The target is a TetR C-terminal (Proteobacteria type) domain-containing transcriptional regulator from Acinetobacter.

Target sequence: MCQRALSIIYLPEAMKLDRVLFELAAEQSPLTQQFFDASHSRMGNVWCGFFEQAITLNFIQADDPLKQTELIVALMLGTRHHKVLLGLDSVPTTVEIEQMIEQAIELFLLKYQPKF

Starting nanobody, numbered sequentially: QVQLQESGGGLVQAGGSLRLSCTASGRTSRILAMGWFRQAPGKDREFVAAINWRGGGTDNAGSVKGRFTISRDNAKNTVYLQMNSLKPEDTAVYYCAALRLTISGGPGLHIYWGQGTQVTVSS

The predicted pose of the binder on its target:
């Protein structure tokens, strides 16, 4: 799940879409929300569904699944994603992606692993 | 990638006992937690008990506290649910689930489910 998400985010077409979204936002275009919803909300729903299930199973501590989604995504992307979009850093290799995801999950679980 | 197999279900009289087993096979490294859940006809699946794989700490649903005990055998990758003082309302399909950290083939968190085992408690 996480490696596919990061692999998709760094595809050339996905990065072009992200750059278009920033351009639309800078122009205060009413299309910004429409394009964001078309490209991002499905993945967000998958993550929220996973966290809802994990909470119900008592495998992770309860919290707002949207906040949990926002946290894991922020941890996976770090500052690298912004720099790549600006052309200031290279797309991460497969090994780098795996390391970034492993660290993000480790950090997420420091906060949310079950207390028992 | 991980297969969970439950066993130990069956028919038992109220007040009786059963012991369920769930064995994980396949890629079983980095299992973080395992647990038992149940679903009665026409009802939602509900939490019964879970065990944290590293520390061995456990948690039970209030409705089964004092009657059910979850335990594990790490050498066999097996979790157990000892069910005592069974009541007709304990009748359900019991499912095993596991949370696993995956690294290769798409790092992330995954939940795996067993096929379920029927427990029927007659009055």
């Amino acid at each position: 799940m996480c490696q596919r998400a990061l692999s998709i985010i760094y595809l050339p077409e996905a990065m072009k879409l992200d750059r278009v979204l920033f351009e639309l936002a800078a122009e205060q275009s009413p299309l910004t929300q429409q394009f964001f919803d078309a490209s991002h909300s499905r993945m967000g729903n998958v993550w929220c569904g996973f966290f809802e299930q994990a909470i119900t199973l008592n495998f992770i501590q309860a919290d707002d699944p949207l906040k949990q989604t926002e946290l894991i995504v922020a941890l996976m992307l770090g500052t690298r994603h912004h720099k790549v979009l600006l052309g200031l850093d290279s797309v991460p290799t497969t090994v780098e992606i795996e390391q970034m995801i492993e660290q993000a999950i480790e950090l997420f679980l420091l906060k949310y692993q079950p207390k028992f | 990638q991980v297969q969970l197999q439950e066993s130990g279900g069956g028919l038992v009289q109220a007040g009786g006992s059963l012991r369920l087993s769930c064995t994980a096979s396949g890629r079983t490294s980095r299992i973080l937690a395992m647990g038992w859940f149940r679903q009665a006809p026409g009802k939602d699946r509900e939490f019964v008990a879970a065990i944290n794989w590293r520390g061995g700490g456990t948690d039970n649903a209030g409705s089964v506290k004092g009657r059910f005990t979850i335990s594990r055998d790490n050498a066999k990758n097996t979790v157990y649910l000892q069910m005592n003082s069974l009541k007709p309302e304990d009748t359900a399909v019991y499912y095993c689930a596991a949370l696993r950290l995956t690294i290769s083939g798409g790092p992330g968190l995954h939940i795996y489910w067993g096929q379920g085992t029927q427990v029927t408690v007659s009055s």

All structures and binding changes here are computational predictions, not measurements.

The first mutant changes the binder's A to V at position 33 and G to A at position 108. In CDR1, A33 rests on target F59, while G108 in CDR3 grazes target C2, I101 and I105. With these substitutions, predicted binding comes out weaker than for the starting design, which remains the incumbent. No reliable pose emerges to explain why.

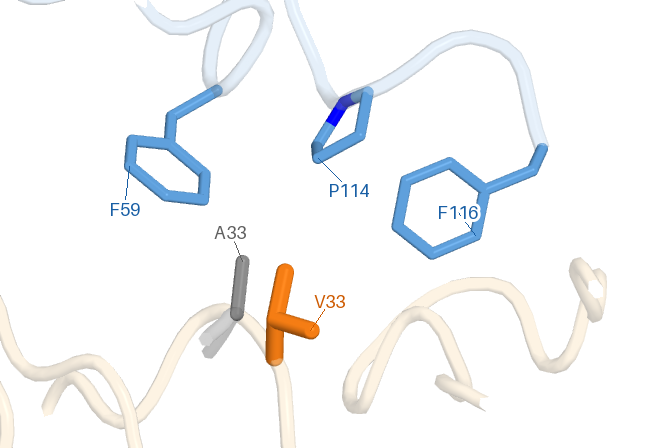
A to V at position 33 near target F59, P114 and F116, with the old side chain gray, the new one orange and target residues blue. Throughout, dashed lines are the polar contacts of just the one model drawn; the text goes by what most predictions agree on, which may be fewer bonds.

The next mutant pairs P to L at position 107 with G to A at position 108. P107 lies against target E98 and I101, beside the lightly engaged G108. It would seem that the pair leaves predicted affinity far lower. The bound structure is uncertain, but replacing adjacent proline and glycine residues may alter how CDR3 turns.

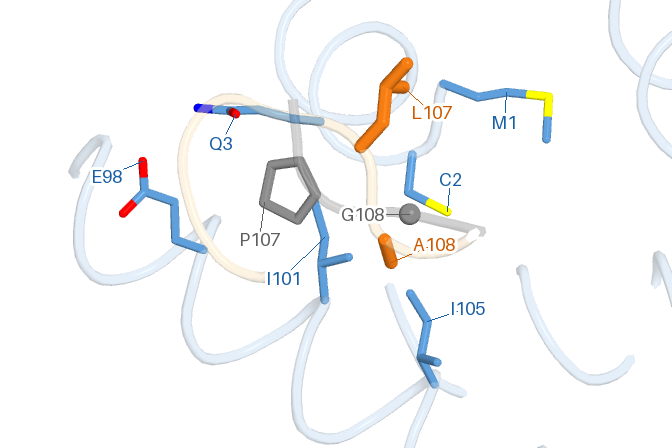
P to L at position 107 and G to A at position 108, near target E98, I101 and I105.

T to D at position 58 comes with G to S at position 106. T58 in CDR2 brushes target F116, and the G106 backbone hydrogen-bonds to target Q3. The combination appears detrimental to modelled binding. Without a dependable pose, the cost cannot be assigned to either the new charge or the lost glycine.

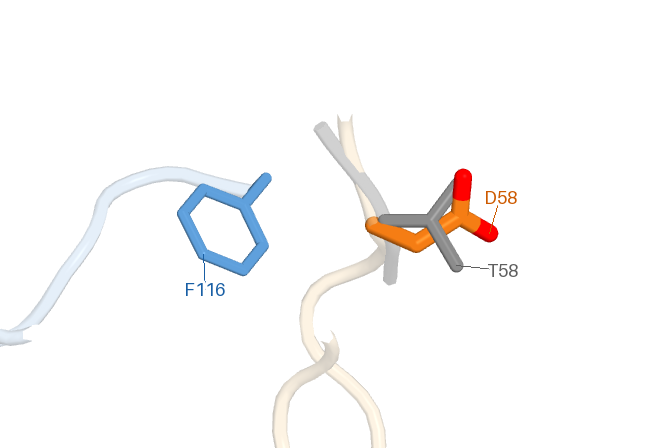
T to D at position 58, beside target F116.

Another mutant carries N to D at position 52 and G to A at position 106. N52 sits against target P114 and F116 and hydrogen-bonds to the F116 backbone, while G106 bonds to target Q3. Judged against the incumbent, the pair confers greatly diminished predicted binding. Its contacts are unresolved. An aspartate side chain cannot donate a hydrogen bond as asparagine does, which could contribute.

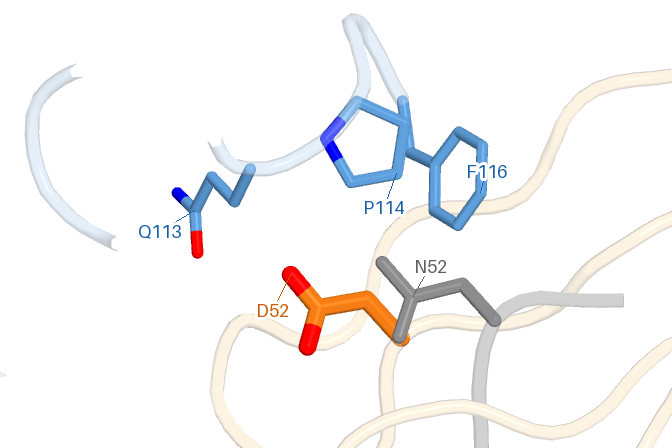
N to D at position 52, near target Q113, P114 and F116.

R to Y at position 54 is combined with A to I at position 98. R54 in CDR2 hydrogen-bonds to target Q113, and A98 scarcely reaches target F59. Versus the incumbent, this mutant is predicted to be much the weaker binder. It has no trustworthy pose, though a branched side chain might crowd the base of CDR3.

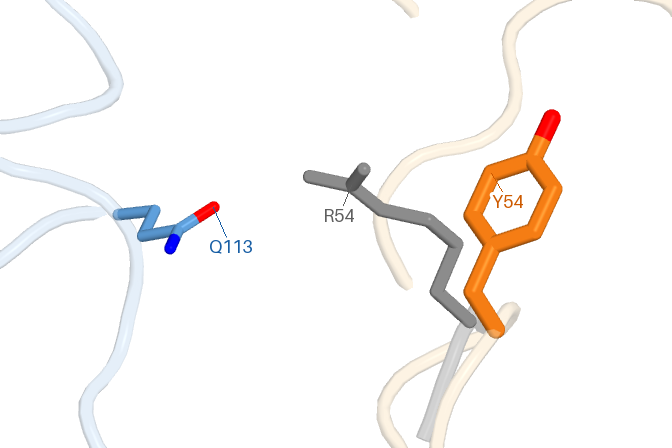
R to Y at position 54, beside target Q113.

Next come G to P at position 106 and P to L at position 107, replacing the glycine that bonds to target Q3 and the proline on target E98 and I101. The pair seems to help predicted binding, and this mutant becomes the incumbent. P106 makes only glancing contacts, mostly near the target's N-terminus, but L107 settles on target V46, W47 and F50. Elsewhere, binder L32 meets target L109, and binder N52 gains a hydrogen bond to the target P114 backbone. The same leucine fared badly alongside A108, so context seems to matter: shifting the proline may steer it toward this hydrophobic patch.

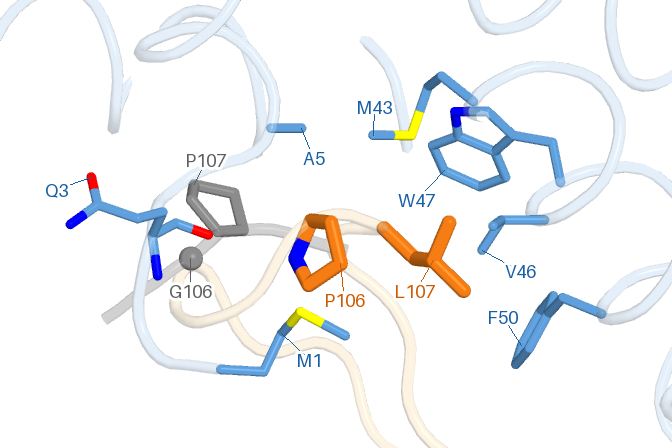
G to P at position 106 and P to L at position 107, with target Q3, V46, W47 and F50.

On this background, R to I at position 54 joins S to D at position 104. R54 now only skims target E106 and Q113, and S104 skims target Q3. With both, computed binding comes out about equal to the incumbent's, and neither is kept. I54 finds no steady partner, D104 just reaches target R4, and binder L32 leaves target L109. Trading mostly marginal contacts plausibly changes little.

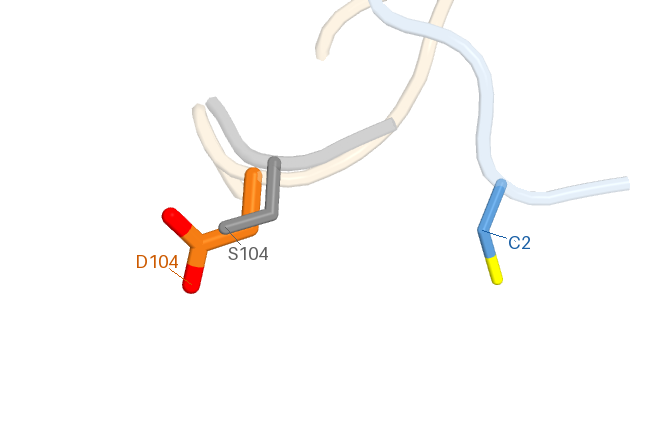
S to D at position 104, near target C2.

M to A at position 34 is then tried with S to D at position 104. M34 in CDR1 is in faint contact with target F59, as S104 is with target Q3. It would seem that these substitutions leave predicted affinity far higher, and both are carried forward. A34 remains at the margin of target F59, while D104 forms a salt bridge with target R4. In this new incumbent, binder R54 also pairs with target E106. D104 made no such bridge in the previous mutant, so the smaller residue at 34, or the retained R54, may help position the loops.

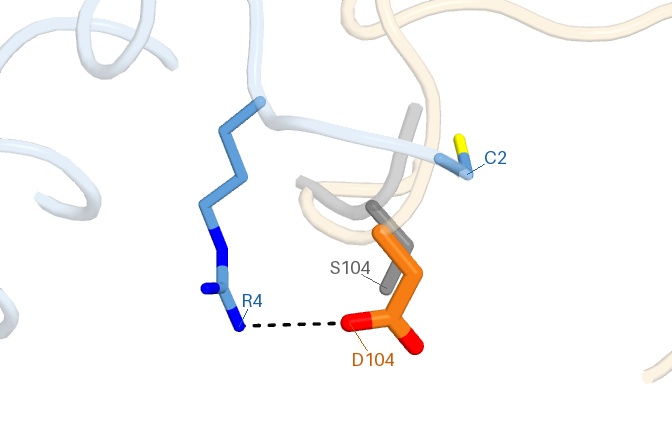
S to D at position 104, with target C2 and R4.

The following mutant has R to I at position 54 and G to A at position 108. R54 holds its salt bridge to target E106, and G108 lies at the edge of target I101 and I105. The pair appears inconsequential for predicted binding, so the incumbent stays. I54 merely grazes target L109 and Q113. However, A108 presses on target I105, binder I103 reaches target I101, and binder G105 makes backbone hydrogen bonds with target Q3 and A5. These gains may offset the lost bridge.

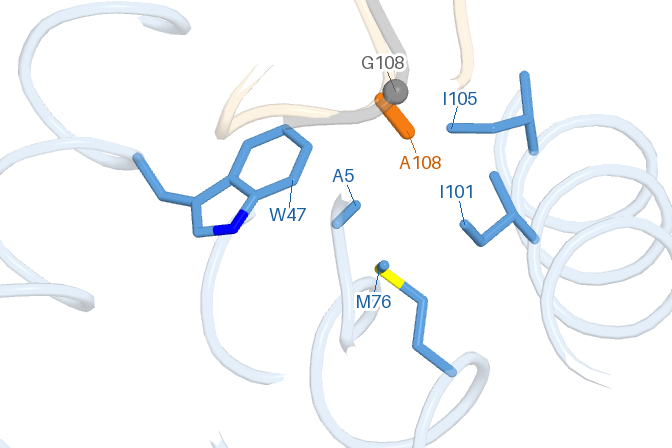
G to A at position 108, near target W47, I101 and I105.

R to Y at position 30 accompanies R to S at position 54. R30 in CDR1 lightly touches target E102 and E106, the latter being R54's salt-bridge partner. Judged against the incumbent, the pair confers sharply diminished modelled binding. Y30 has no stable contact, and the S54 backbone bonds to target Q113. Binder W53 and L107 gain contacts, but framework F37 and F47 lose target F59 and N58, respectively, and binder N52 loses its bond to target F116. Removing both arginines beside an acidic patch may cost more than removing one.

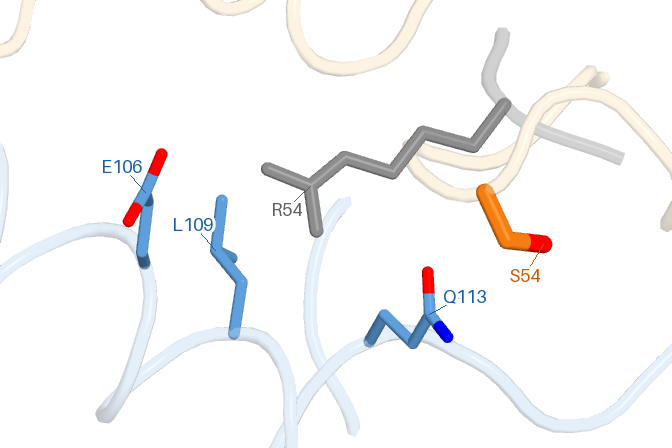
R to S at position 54, with target E106, L109 and Q113.

A to D at position 34 is paired with A to N at position 50. A34 borders target F59, and A50 in CDR2 sits on target F116. Versus the incumbent, this mutant is expected to be a far weaker binder. N50 keeps the F116 contact and bonds to the target N58 backbone, and binder L107 gains bonds to target Q3. Yet binder N52 loses its bonds to the target backbone, and binder F37 parts from target F59. Polar groups may be poorly accommodated beside these aromatic rings, even when new hydrogen bonds form.

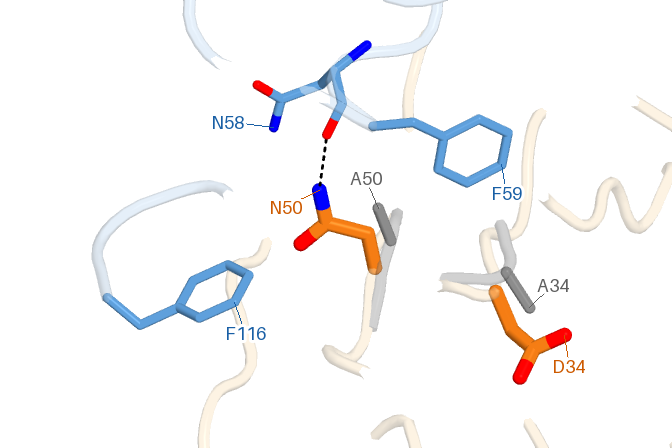
A to N at position 50 and A to D at position 34, with target N58, F59 and F116.

Within CDR3, I to N at position 103 goes with I to E at position 111. I103 leans on target E98 and bonds through its backbone to target R4, while I111 nestles among target F50, Q53, A54, L57 and F59. The pair seems to hurt predicted binding badly. No reliable pose results, but burying a carboxylate in that largely hydrophobic pocket is a likely liability.

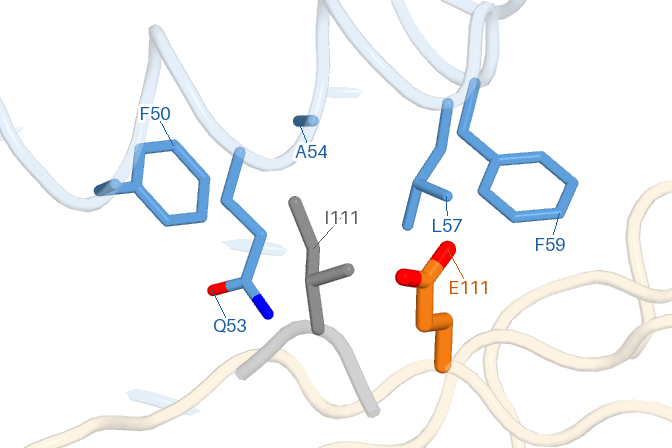
I to E at position 111, among target F50, Q53, A54, L57 and F59.

A triple mutant makes I to T at position 51, L to Y at position 109 and I to R at position 111. I51 brushes target F116, binder L109 rests on target F50 and I105, and I111 fills the neighbouring pocket. With all three, computed binding comes out far weaker than for the incumbent. The new contacts are uncertain. Larger, more polar side chains at 109 and 111 probably fit this nonpolar surface poorly, although neither is tested alone.

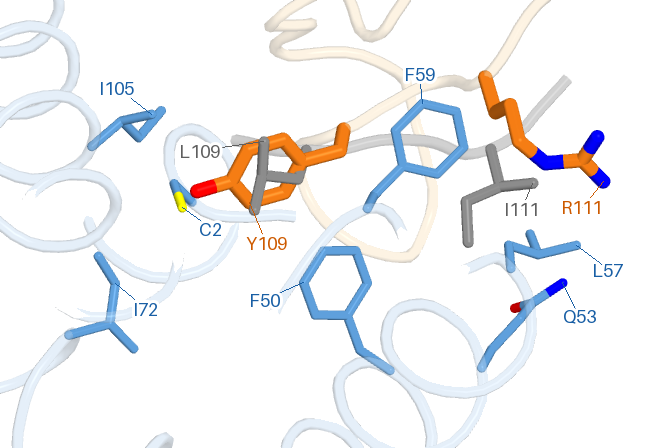
I to R at position 111 and L to Y at position 109, near target F50, L57, F59 and I105.

Another combines A to V at position 33, R to I at position 54 and I to Y at position 103. A33 touches target F59, R54 pairs with target E106, and I103 contacts target R4 and E98. It would seem that the set leaves predicted affinity about where it was, and it is not adopted. V33 adds target P114, I54 lies on target L109 and Q113, and Y103 rests against target R4 and E98 while hydrogen-bonding to E102. Binder N52 also bonds to target Q113. These gains may balance losing the salt bridge and binder F47's contact with target N58.

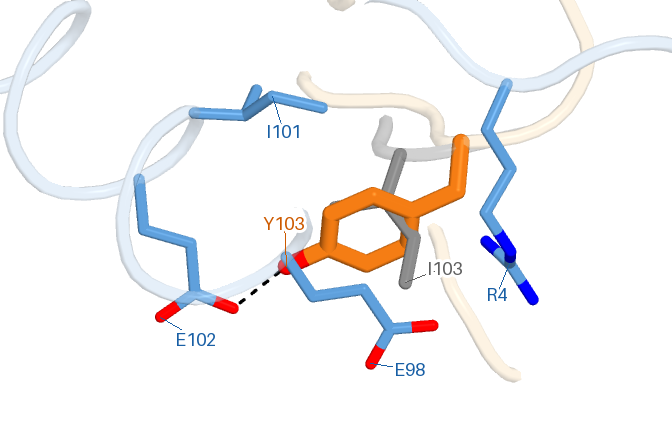
I to Y at position 103, with target R4, E98, I101 and E102.

R to I at position 54 is next joined by P to V at position 106 and L to P at position 107. R54 bridges to target E106, P106 sits on target C2, and L107 covers target V46, W47 and F50. Judged against the incumbent, the trio confers greatly diminished predicted binding. I54 has no lasting partner, V106 hardly reaches target Q3, and P107 lies on target E98 and I101. Since I54 was tolerated in other mutants, the CDR3 substitutions are the likelier cause.

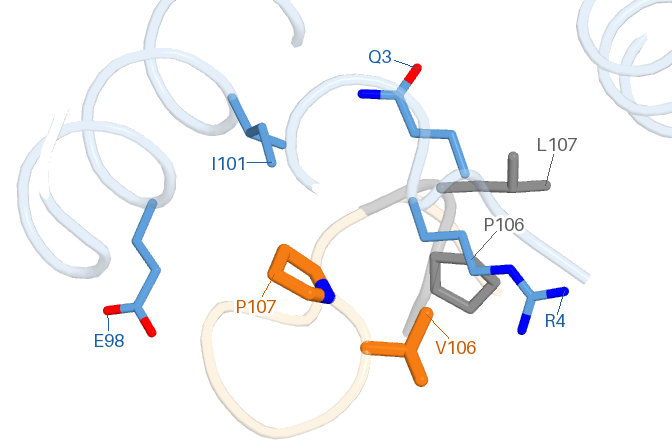
L to P at position 107 and P to V at position 106, with target Q3, R4, E98 and I101.

L to Y at position 32 comes with I to Y at position 103 and P to M at position 106. L32 contacts target L109, I103 target R4 and E98, and P106 target C2. The combination appears beneficial to predicted binding and becomes the incumbent. Y32 spans target I105 and L109, and M106 lies along target Q3 and R4. Y103 only grazes target Q3 and E98, and binder F47 loses target N58. Broader packing by Y32 and M106 may explain the gain, though no substitution is isolated.

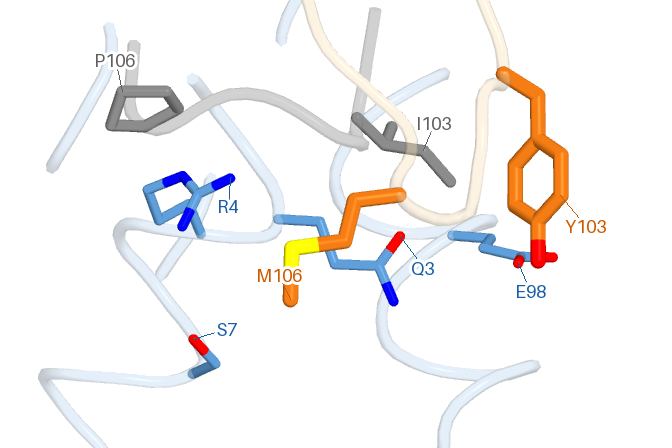
P to M at position 106 and I to Y at position 103, near target Q3, R4, S7 and E98.

This mutant is the best overall, with a confidently modelled interface and far stronger predicted binding than the start. It carries Y32, A34, Y103, D104, M106 and L107.

Final sequence: QVQLQESGGGLVQAGGSLRLSCTASGRTSRIYAAGWFRQAPGKDREFVAAINWRGGGTDNAGSVKGRFTISRDNAKNTVYLQMNSLKPEDTAVYYCAALRLTYDGMLGLHIYWGQGTQVTVSS

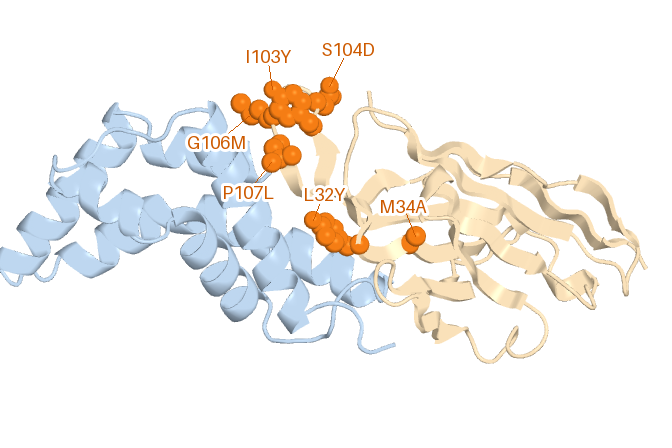
The final complex, with the target pale blue, the binder pale orange and side chains that differ from the start as orange spheres.

The predictions favor a hydrophobic core over target F50, A54, L57, F59 and I105, supplied by binder A33, F37, A97, L99, L109, I111 and W113. Beside it, small A50 and hydrogen-bonding N52 hold the target's C-terminal P114 and F116, while binder D59 bonds to target N58.

At the rim, they favor complementary charge: binder R30 and R54 near target E106, and aspartate at 104, together with A34, near target R4, although that bridge does not persist in the final model. Tyrosine at 32 and methionine at 106 offer broad packing surfaces. Leucine at 107 features in every improved design, but its partners shift, ending on target E98 and I101 with backbone bonds to target Q3.

Judging from combined substitutions, the predictions disfavor charge at binder position 111, polar residues at 34 and 50 together, aspartate at 52, restoring proline at 107 alongside valine at 106, and removing both R30 and R54.